Side-chain swaps in a minibinder against phospholipase A2

The target was phospholipase A2 from Elasmobranchii.

Target sequence: MDRAFRQPVIFHLFLLYQLMPLALCQDLPIENGSLRSRGMSRRSVLDIAFVLWCYRNRYQFSIYSVNGYGCYCGKGGDGVPLDGFDSCCFNHDCCYESALQASCAKGTNVYFKPNYSLCKLGRAECPEGSDPCSSDLCLCDKQFGECLAIATYRDEYANYQQKFCTEPKRKCPQEERIDVEGETRR

Starting binder sequence: MKIIEKYQELREKNAKNGFDESFYESIKELKEELSDPNYKNEGMSEEDKQAFIDAFQEAIEAYEESQQ

Folding the sequences together gives this model.
Amino acid sequence: MDRAFRQPVIFHLFLLYQLMPLALCQDLPIENGSLRSRGMSRRSVLDIAFVLWCYRNRYQFSIYSVNGYGCYCGKGGDGVPLDGFDSCCFNHDCCYESALQASCAKGTNVYFKPNYSLCKLGRAECPEGSDPCSSDLCLCDKQFGECLAIATYRDEYANYQQKFCTEPKRKCPQEERIDVEGETRR
Amino acid sequence: MKIIEKYQELREKNAKNGFDESFYESIKELKEELSDPNYKNEGMSEEDKQAFIDAFQEAIEAYEESQQ
Repeated sequence: MDRAFRQPVIFHLFLLYQLMPLALCQDLPIENGSLRSRGMSRRSVLDIAFVLWCYRNRYQFSIYSVNGYGCYCGKGGDGVPLDGFDSCCFNHDCCYESALQASCAKGTNVYFKPNYSLCKLGRAECPEGSDPCSSDLCLCDKQFGECLAIATYRDEYANYQQKFCTEPKRKCPQEERIDVEGETRR
Repeated sequence: MKIIEKYQELREKNAKNGFDESFYESIKELKEELSDPNYKNEGMSEEDKQAFIDAFQEAIEAYEESQQ
């Protein structure tokens, strides 16, 4: 019984499972407010593709190769970031979650919230005068581009299977309260 | 890189007007143009081209879903 035979069928059935209606707490027992906003905080890949294109001369990987990298670059997120590149994606996810919990109105649909990032001299710029929500989301995208521009891309983490992200999910900085026994935190 | 330049201009309009029906129609046109096998894409890798095609499609689907 080879895992290779199981993988193609499982991927096909996995897609069907994603389309199945969810009852109560079965597939998403962590369906509290912050986790429910995951689907709503999914950033438009257009904004991501644009900011990556803006930084294109500062790195050697393709825009397409970012999606599916490690545990956090792409759809969903779980486990611990595998490296510095994956941490850029984790931090971007956290940045969006923070904005949606603070400066963005409840129920904000990020697909339709204008991202004001512009591309000047190969860097994203966030114009002033945006509302606080759009400004914060723009800064998240700028920080993402800056982070990836200095990260090392590792081919072994390309198209990483999420089932291997088995460590307890890393908490975002705004969720960590008492992780300071040996360090000072603000 | 004519399509990306058009998209940069469209983003400036989006910043002023939001993601409205005009923006939606414009990104559909950009996706069709980029998907054309006769499109002359100088300076964009095939992977980057596909990344933008997929990104345009996702935005189109998100807008259409919001109109239900």

All structures and outcomes here are model predictions, and experiments might show different effects on binding.

The first design was A51->F, in the binder's third helix, where the alanine lay against target I63 and Y64. The swap was predicted to be neutral, and the starting sequence remained the baseline. The ring reached further, to target A49 and L52, but hydrogen bonds were lost from the backbone of binder A15 to target Y116 and from binder D48 to the target I63 backbone. Gains and losses may have cancelled.

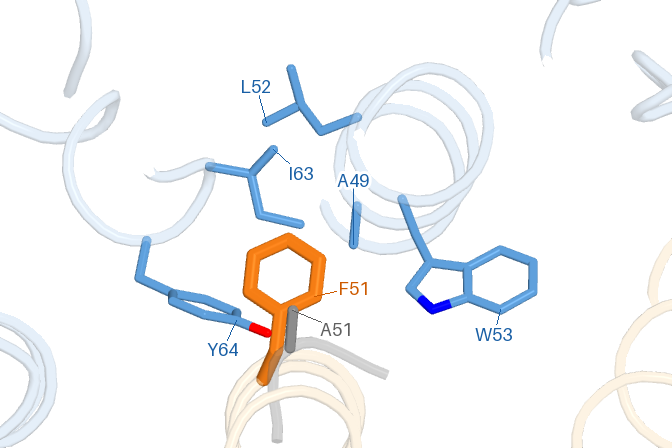
A51->F with target A49, L52, I63 and Y64, showing the old side chain in gray, the new one in orange and target residues in blue. Throughout, dashed lines are the polar contacts of just the one model drawn; a bond that most other predictions lack is treated as absent in the text.

Next came R11->F/I27->V. In the first helix, binder R11 formed a salt bridge with target D47, leaned on F50 and hydrogen-bonded to both the side chain and backbone of S117. I27, in the second helix, only grazed target L46. The calculation disfavored the pair. F11 settled against target P114, N115 and Y116, and V27 made no lasting contact. A phenyl ring offers neither charge nor hydrogen-bond donors, so losing the arginine's polar network was the likelier cause.

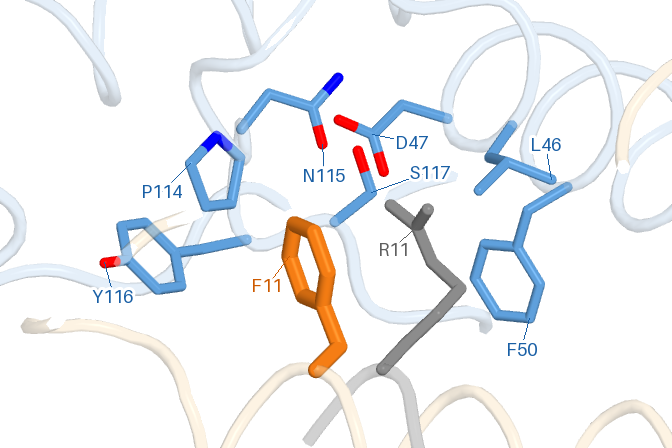
R11->F with target D47, F50, P114, N115, Y116 and S117.

R11->N/D54->S replaced the same arginine, along with a third-helix aspartate that brushed target Y64. This was expected to hurt. N11 touched only target Y116, and S54 had no steady partner. Asparagine is polar, but probably too short, and without the charge, to bridge target D47 and S117.

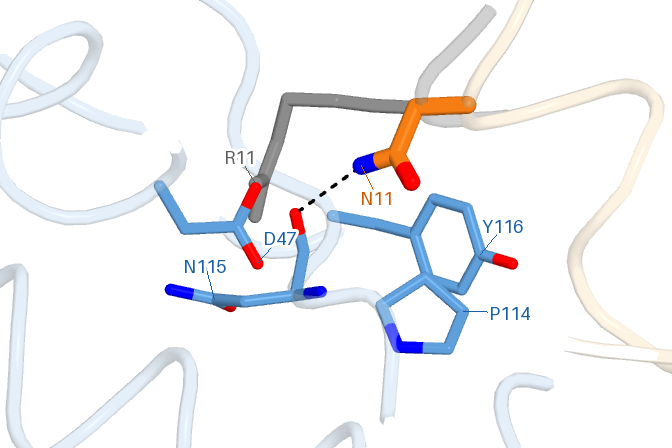
R11->N near target D47, N115 and Y116, with the old binder superposed on the new pose.

D48->K/A51->L changed neighbors on the third helix: D48 touched target I63 and hydrogen-bonded to its backbone, while A51 met I63 and Y64. The prediction was deleterious. L51 added target A49, but K48 left I63 for target R56, and binder M44 lost its contact with target W53. Placing a lysine beside an arginine may have cost more than the leucine could return.

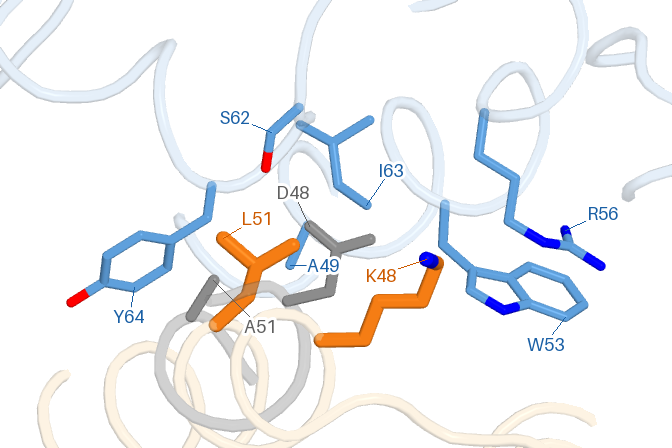
D48->K/A51->L with target A49, W53, R56, I63 and Y64.

R11->A/D54->Q again altered the partner of target D47 and S117 and the aspartate near target Y64. It was strongly disfavored by the calculation. The binder shifted, leaving A11 against target Y116 and Q54 against target M20, while binder A51 lost target Y64. A methyl group can replace none of the arginine's polar bonds, though the glutamine may have shared the blame.

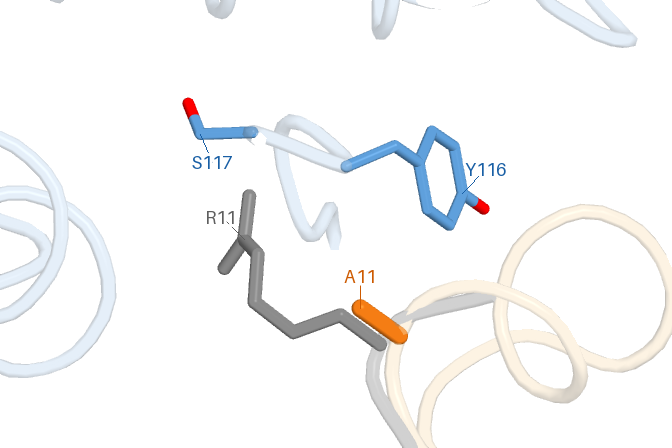
R11->A near target Y116 and S117, with the old binder superposed on the new pose.

E47->Y/A51->S/F52->Y/E58->A ran along the third helix. Binder E47 hydrogen-bonded to target S62, A51 met I63 and Y64, F52 nestled among A49, F50, W53 and I63, and E58 touched V45 and hydrogen-bonded to Y111. The combination was predicted to be highly deleterious. No reliable bound structure emerged. Adding hydroxyls to a greasy patch while removing the bond to Y111 was a plausible cause, but the swaps could not be separated.

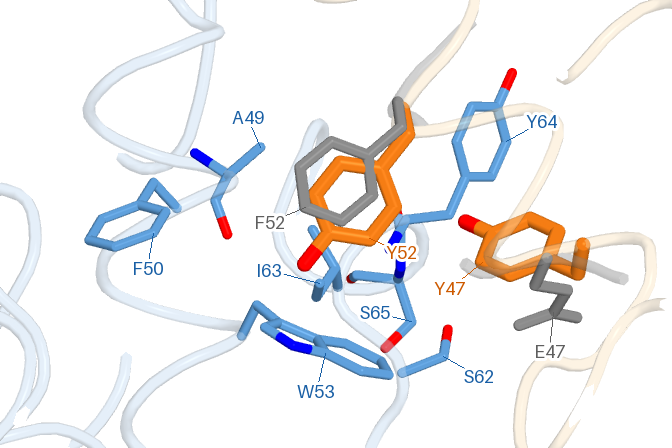
F52->Y and E47->Y near target F50, W53, S62 and I63, with the variant superposed on the earlier pose.

E47->D alone shortened the binder glutamate that hydrogen-bonded to target S62. The calculation favored it, and it became the baseline. The binder settled differently, its new aspartate resting on target Y64 instead of S62. Binder R11 gained target Y116, while A59 lost target L46. The S62 bond was evidently dispensable, though these exchanges did not clearly explain the gain.

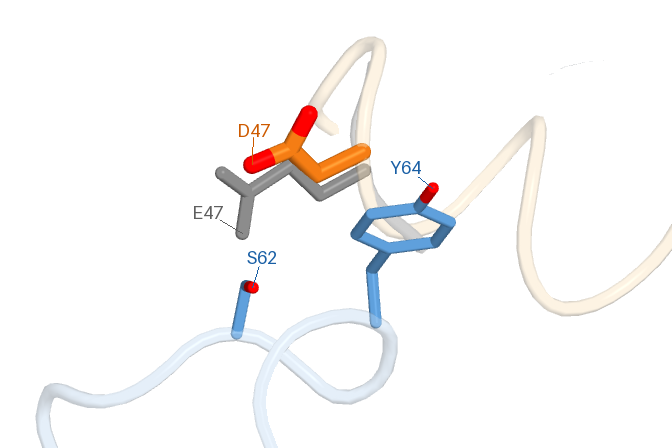
E47->D with target S62 and Y64, the old binder superposed on the new pose.

On that background came F19->L/D47->E/F52->M/E58->Y. Binder F19, in a loop, touched target F112, and the binder's aspartate at 47 lay on Y64. F52 contacted target A49, F50 and W53, and E58 bonded to Y111. The set was expected to hurt badly, and the model could not place the binder with confidence. It undid the previous gain and removed aromatic rings and a carboxylate from the interface, any of which could have mattered.

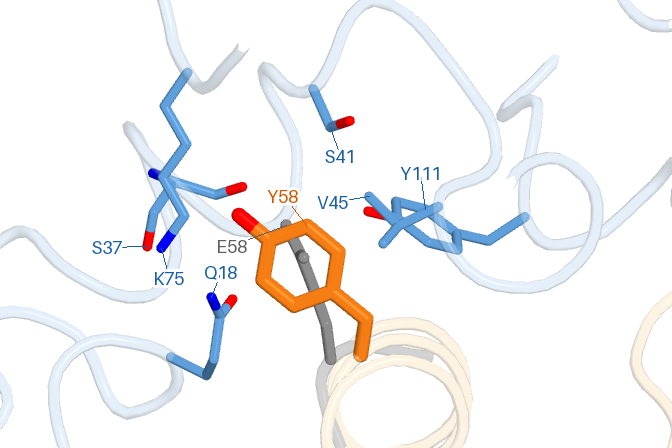
E58->Y near target V45, K75 and Y111, with the variant superposed on the earlier pose.

Y7->N changed a first-helix tyrosine that lay across target L46 and F50 and hydrogen-bonded to target D47. This single swap was predicted to be severely deleterious. The bound arrangement became uncertain. Asparagine can form hydrogen bonds, but presumably lacked the reach and the broad nonpolar face needed to cover L46 and F50.

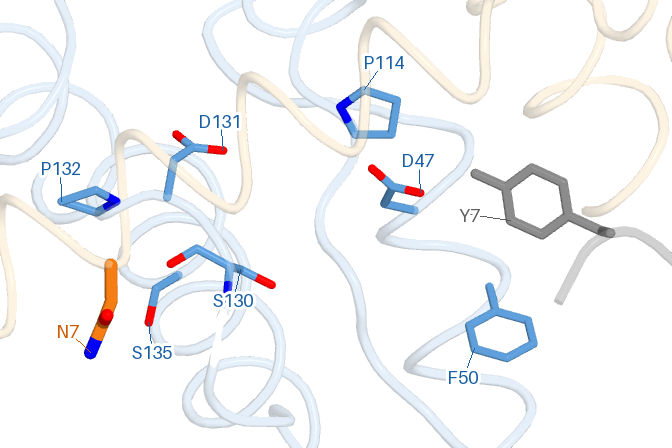
Y7->N near target D47, F50 and P114, with the variant superposed on the earlier pose.

Y7->F/F52->W removed that tyrosine's hydroxyl and enlarged the ring facing target A49, F50 and W53. The design was disfavored, though less than Y7->N. Both rings kept their nonpolar partners, but the binder moved. The bond from position 7 to target D47 disappeared, as did one from binder R11 to target N115. Either the missing hydroxyl or the bulkier indole could have been responsible.

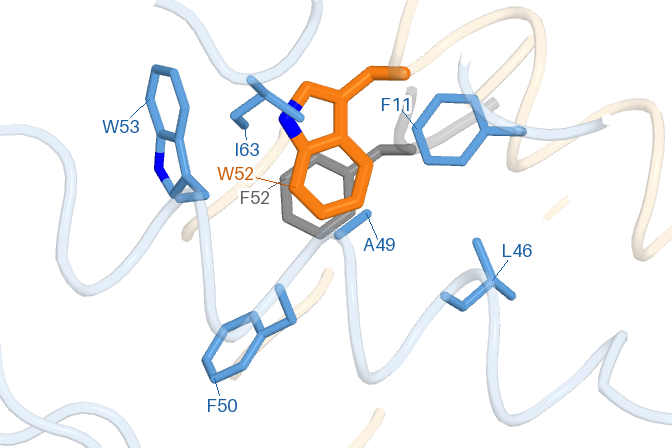
F52->W with target L46, A49, F50, W53 and I63.

N41->E/A59->Q paired a loop asparagine that had no steady target contact with a third-helix alanine touching target Y111. It was predicted to be beneficial, and both swaps entered the baseline. Q59 lay against target L46 and hydrogen-bonded to the Y111 backbone, whereas E41 only skimmed target W53. The glutamine, long enough to combine packing with a polar bond, seemed the likelier contributor, although it was not tested alone.

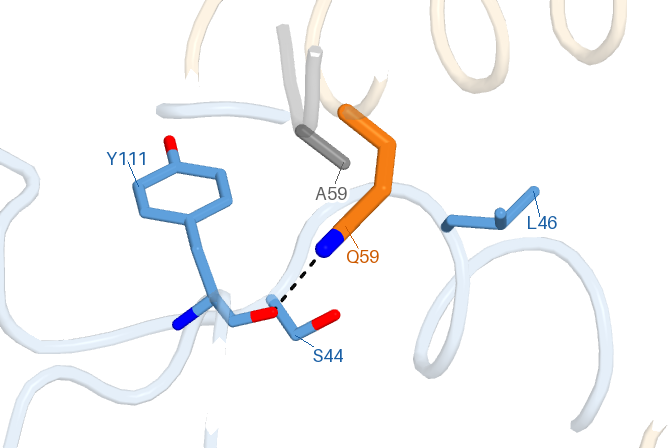
A59->Q with target S44, L46 and Y111.

I27->L/A51->F/A55->V/Q57->E followed. Binder I27 grazed target L46, A51 met I63 and Y64, A55 sat on V45 and L46, and Q57 had no regular partner. The calculation favored this design, and all four swaps were carried forward. F51 spanned target A49, L52, I63 and Y64, and V55 touched V45 and A49, while L27 and E57 made no persistent contact. In the shifted pose, binder Y7 bonded to the backbone of target L46 and F50, and F23 reached L46, although D48 let go of target I63. Fuller hydrophobic packing may explain the gain. Since A51->F alone had been neutral, any benefit from it probably depended on the surrounding changes.

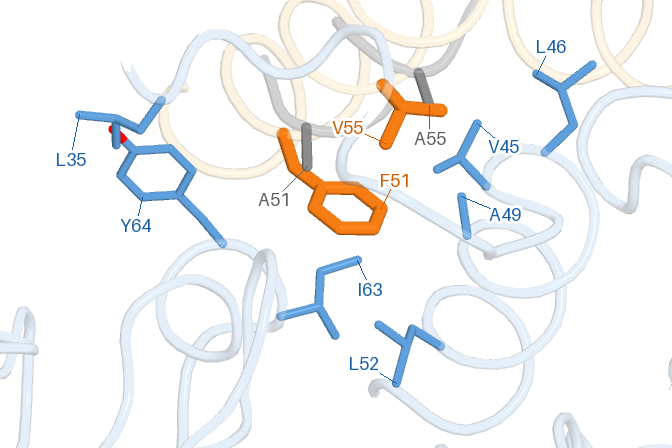
A51->F and A55->V with target V45, L46, A49, L52, I63 and Y64.

R11->G/E61->K/A62->V/E65->P combined a swap of the arginine holding target D47 and S117 with changes late in the third helix. There A62 touched target Y111, while E61 and E65 had no stable contacts. It was expected to hurt greatly. G11 scarcely reached target Y116, and although V62 added target F112, the binder shifted and its S66 lost that same residue. Losing the arginine's network probably mattered again, and glycine and proline may also have destabilized their helices.

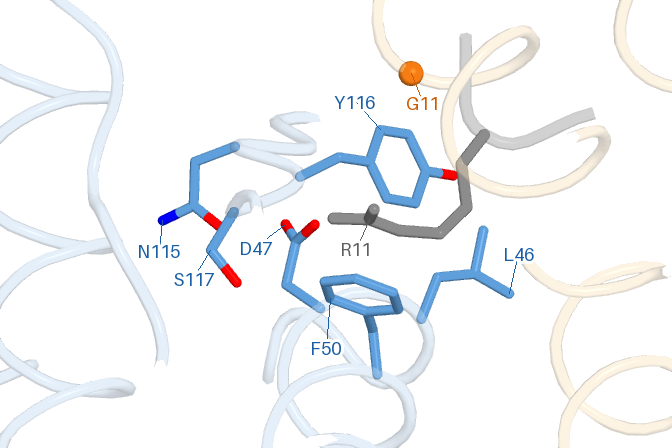
R11->G with target D47, F50, Y116 and S117.

F19->I replaced the loop ring that, in this baseline, touched target L46 and F112. The prediction was essentially neutral, so the baseline kept F19. I19 held on to target F112 but not L46, and binder F56 also lost L46. A smaller hydrophobic side chain apparently sufficed here.

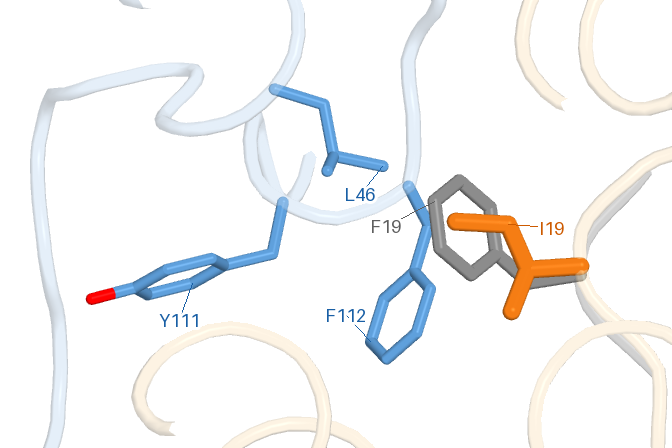
F19->I with target L46, Y111 and F112.

Q8->E put a charge on a first-helix glutamine resting against target F50. The swap was predicted to be beneficial and became the baseline. E8 still rested on F50, so the contacts did not explain the gain.

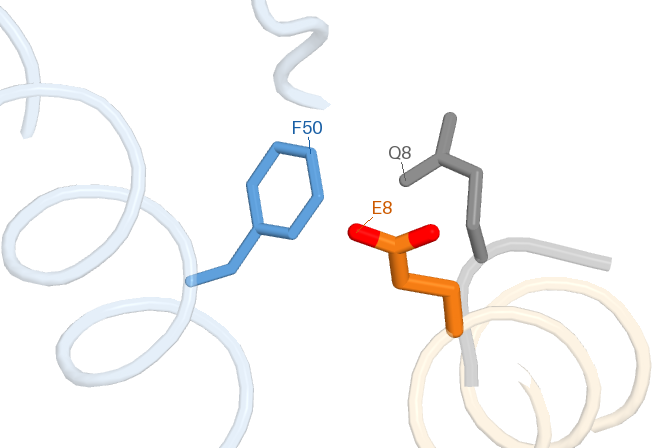
Q8->E with target F50.

That design was the best overall, carrying Q8->E/I27->L/N41->E/E47->D/A51->F/A55->V/Q57->E/A59->Q. The calculation strongly favored it over the start and modelled its interface with confidence.

Final binder sequence: MKIIEKYEELREKNAKNGFDESFYESLKELKEELSDPNYKEEGMSEDDKQFFIDVFEEQIEAYEESQQ

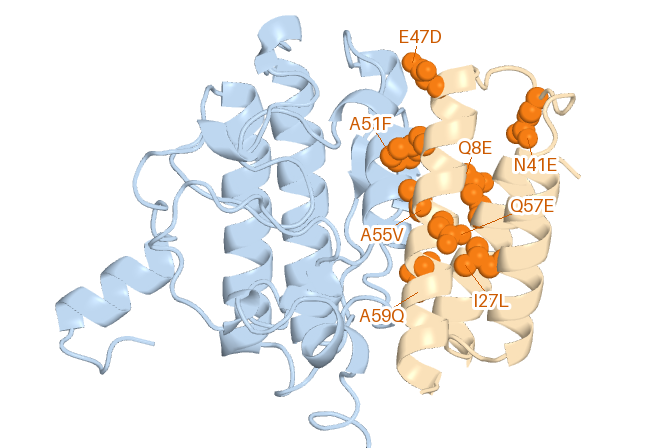
The final complex, with the target in pale blue, the binder in pale orange and side chains that differ from the start as orange spheres.

The predictions favored a binder that covers the target's hydrophobic helical face, V45, L46, A49, F50, L52 and W53, while satisfying the polar groups around it. On the first helix, that meant tyrosine at 7 for target L46 and F50, and arginine at 11 for target D47 and S117. On the third, the favored design had phenylalanines at 51 and 52 and valine at 55, with E58 and Q59 hydrogen-bonding to target Y111. Aspartate was preferred over glutamate at binder position 47, and glutamate over glutamine at 8, while 19 accepted either phenylalanine or isoleucine beside target F112.

The predictions argued against a small polar residue at 7, and every design lacking R11 was disfavored, although each carried other swaps. Also from combined swaps, and so less certainly, they cautioned against replacing F52 or E58, placing lysine near target R56, or putting glycine or proline in the binder's helices.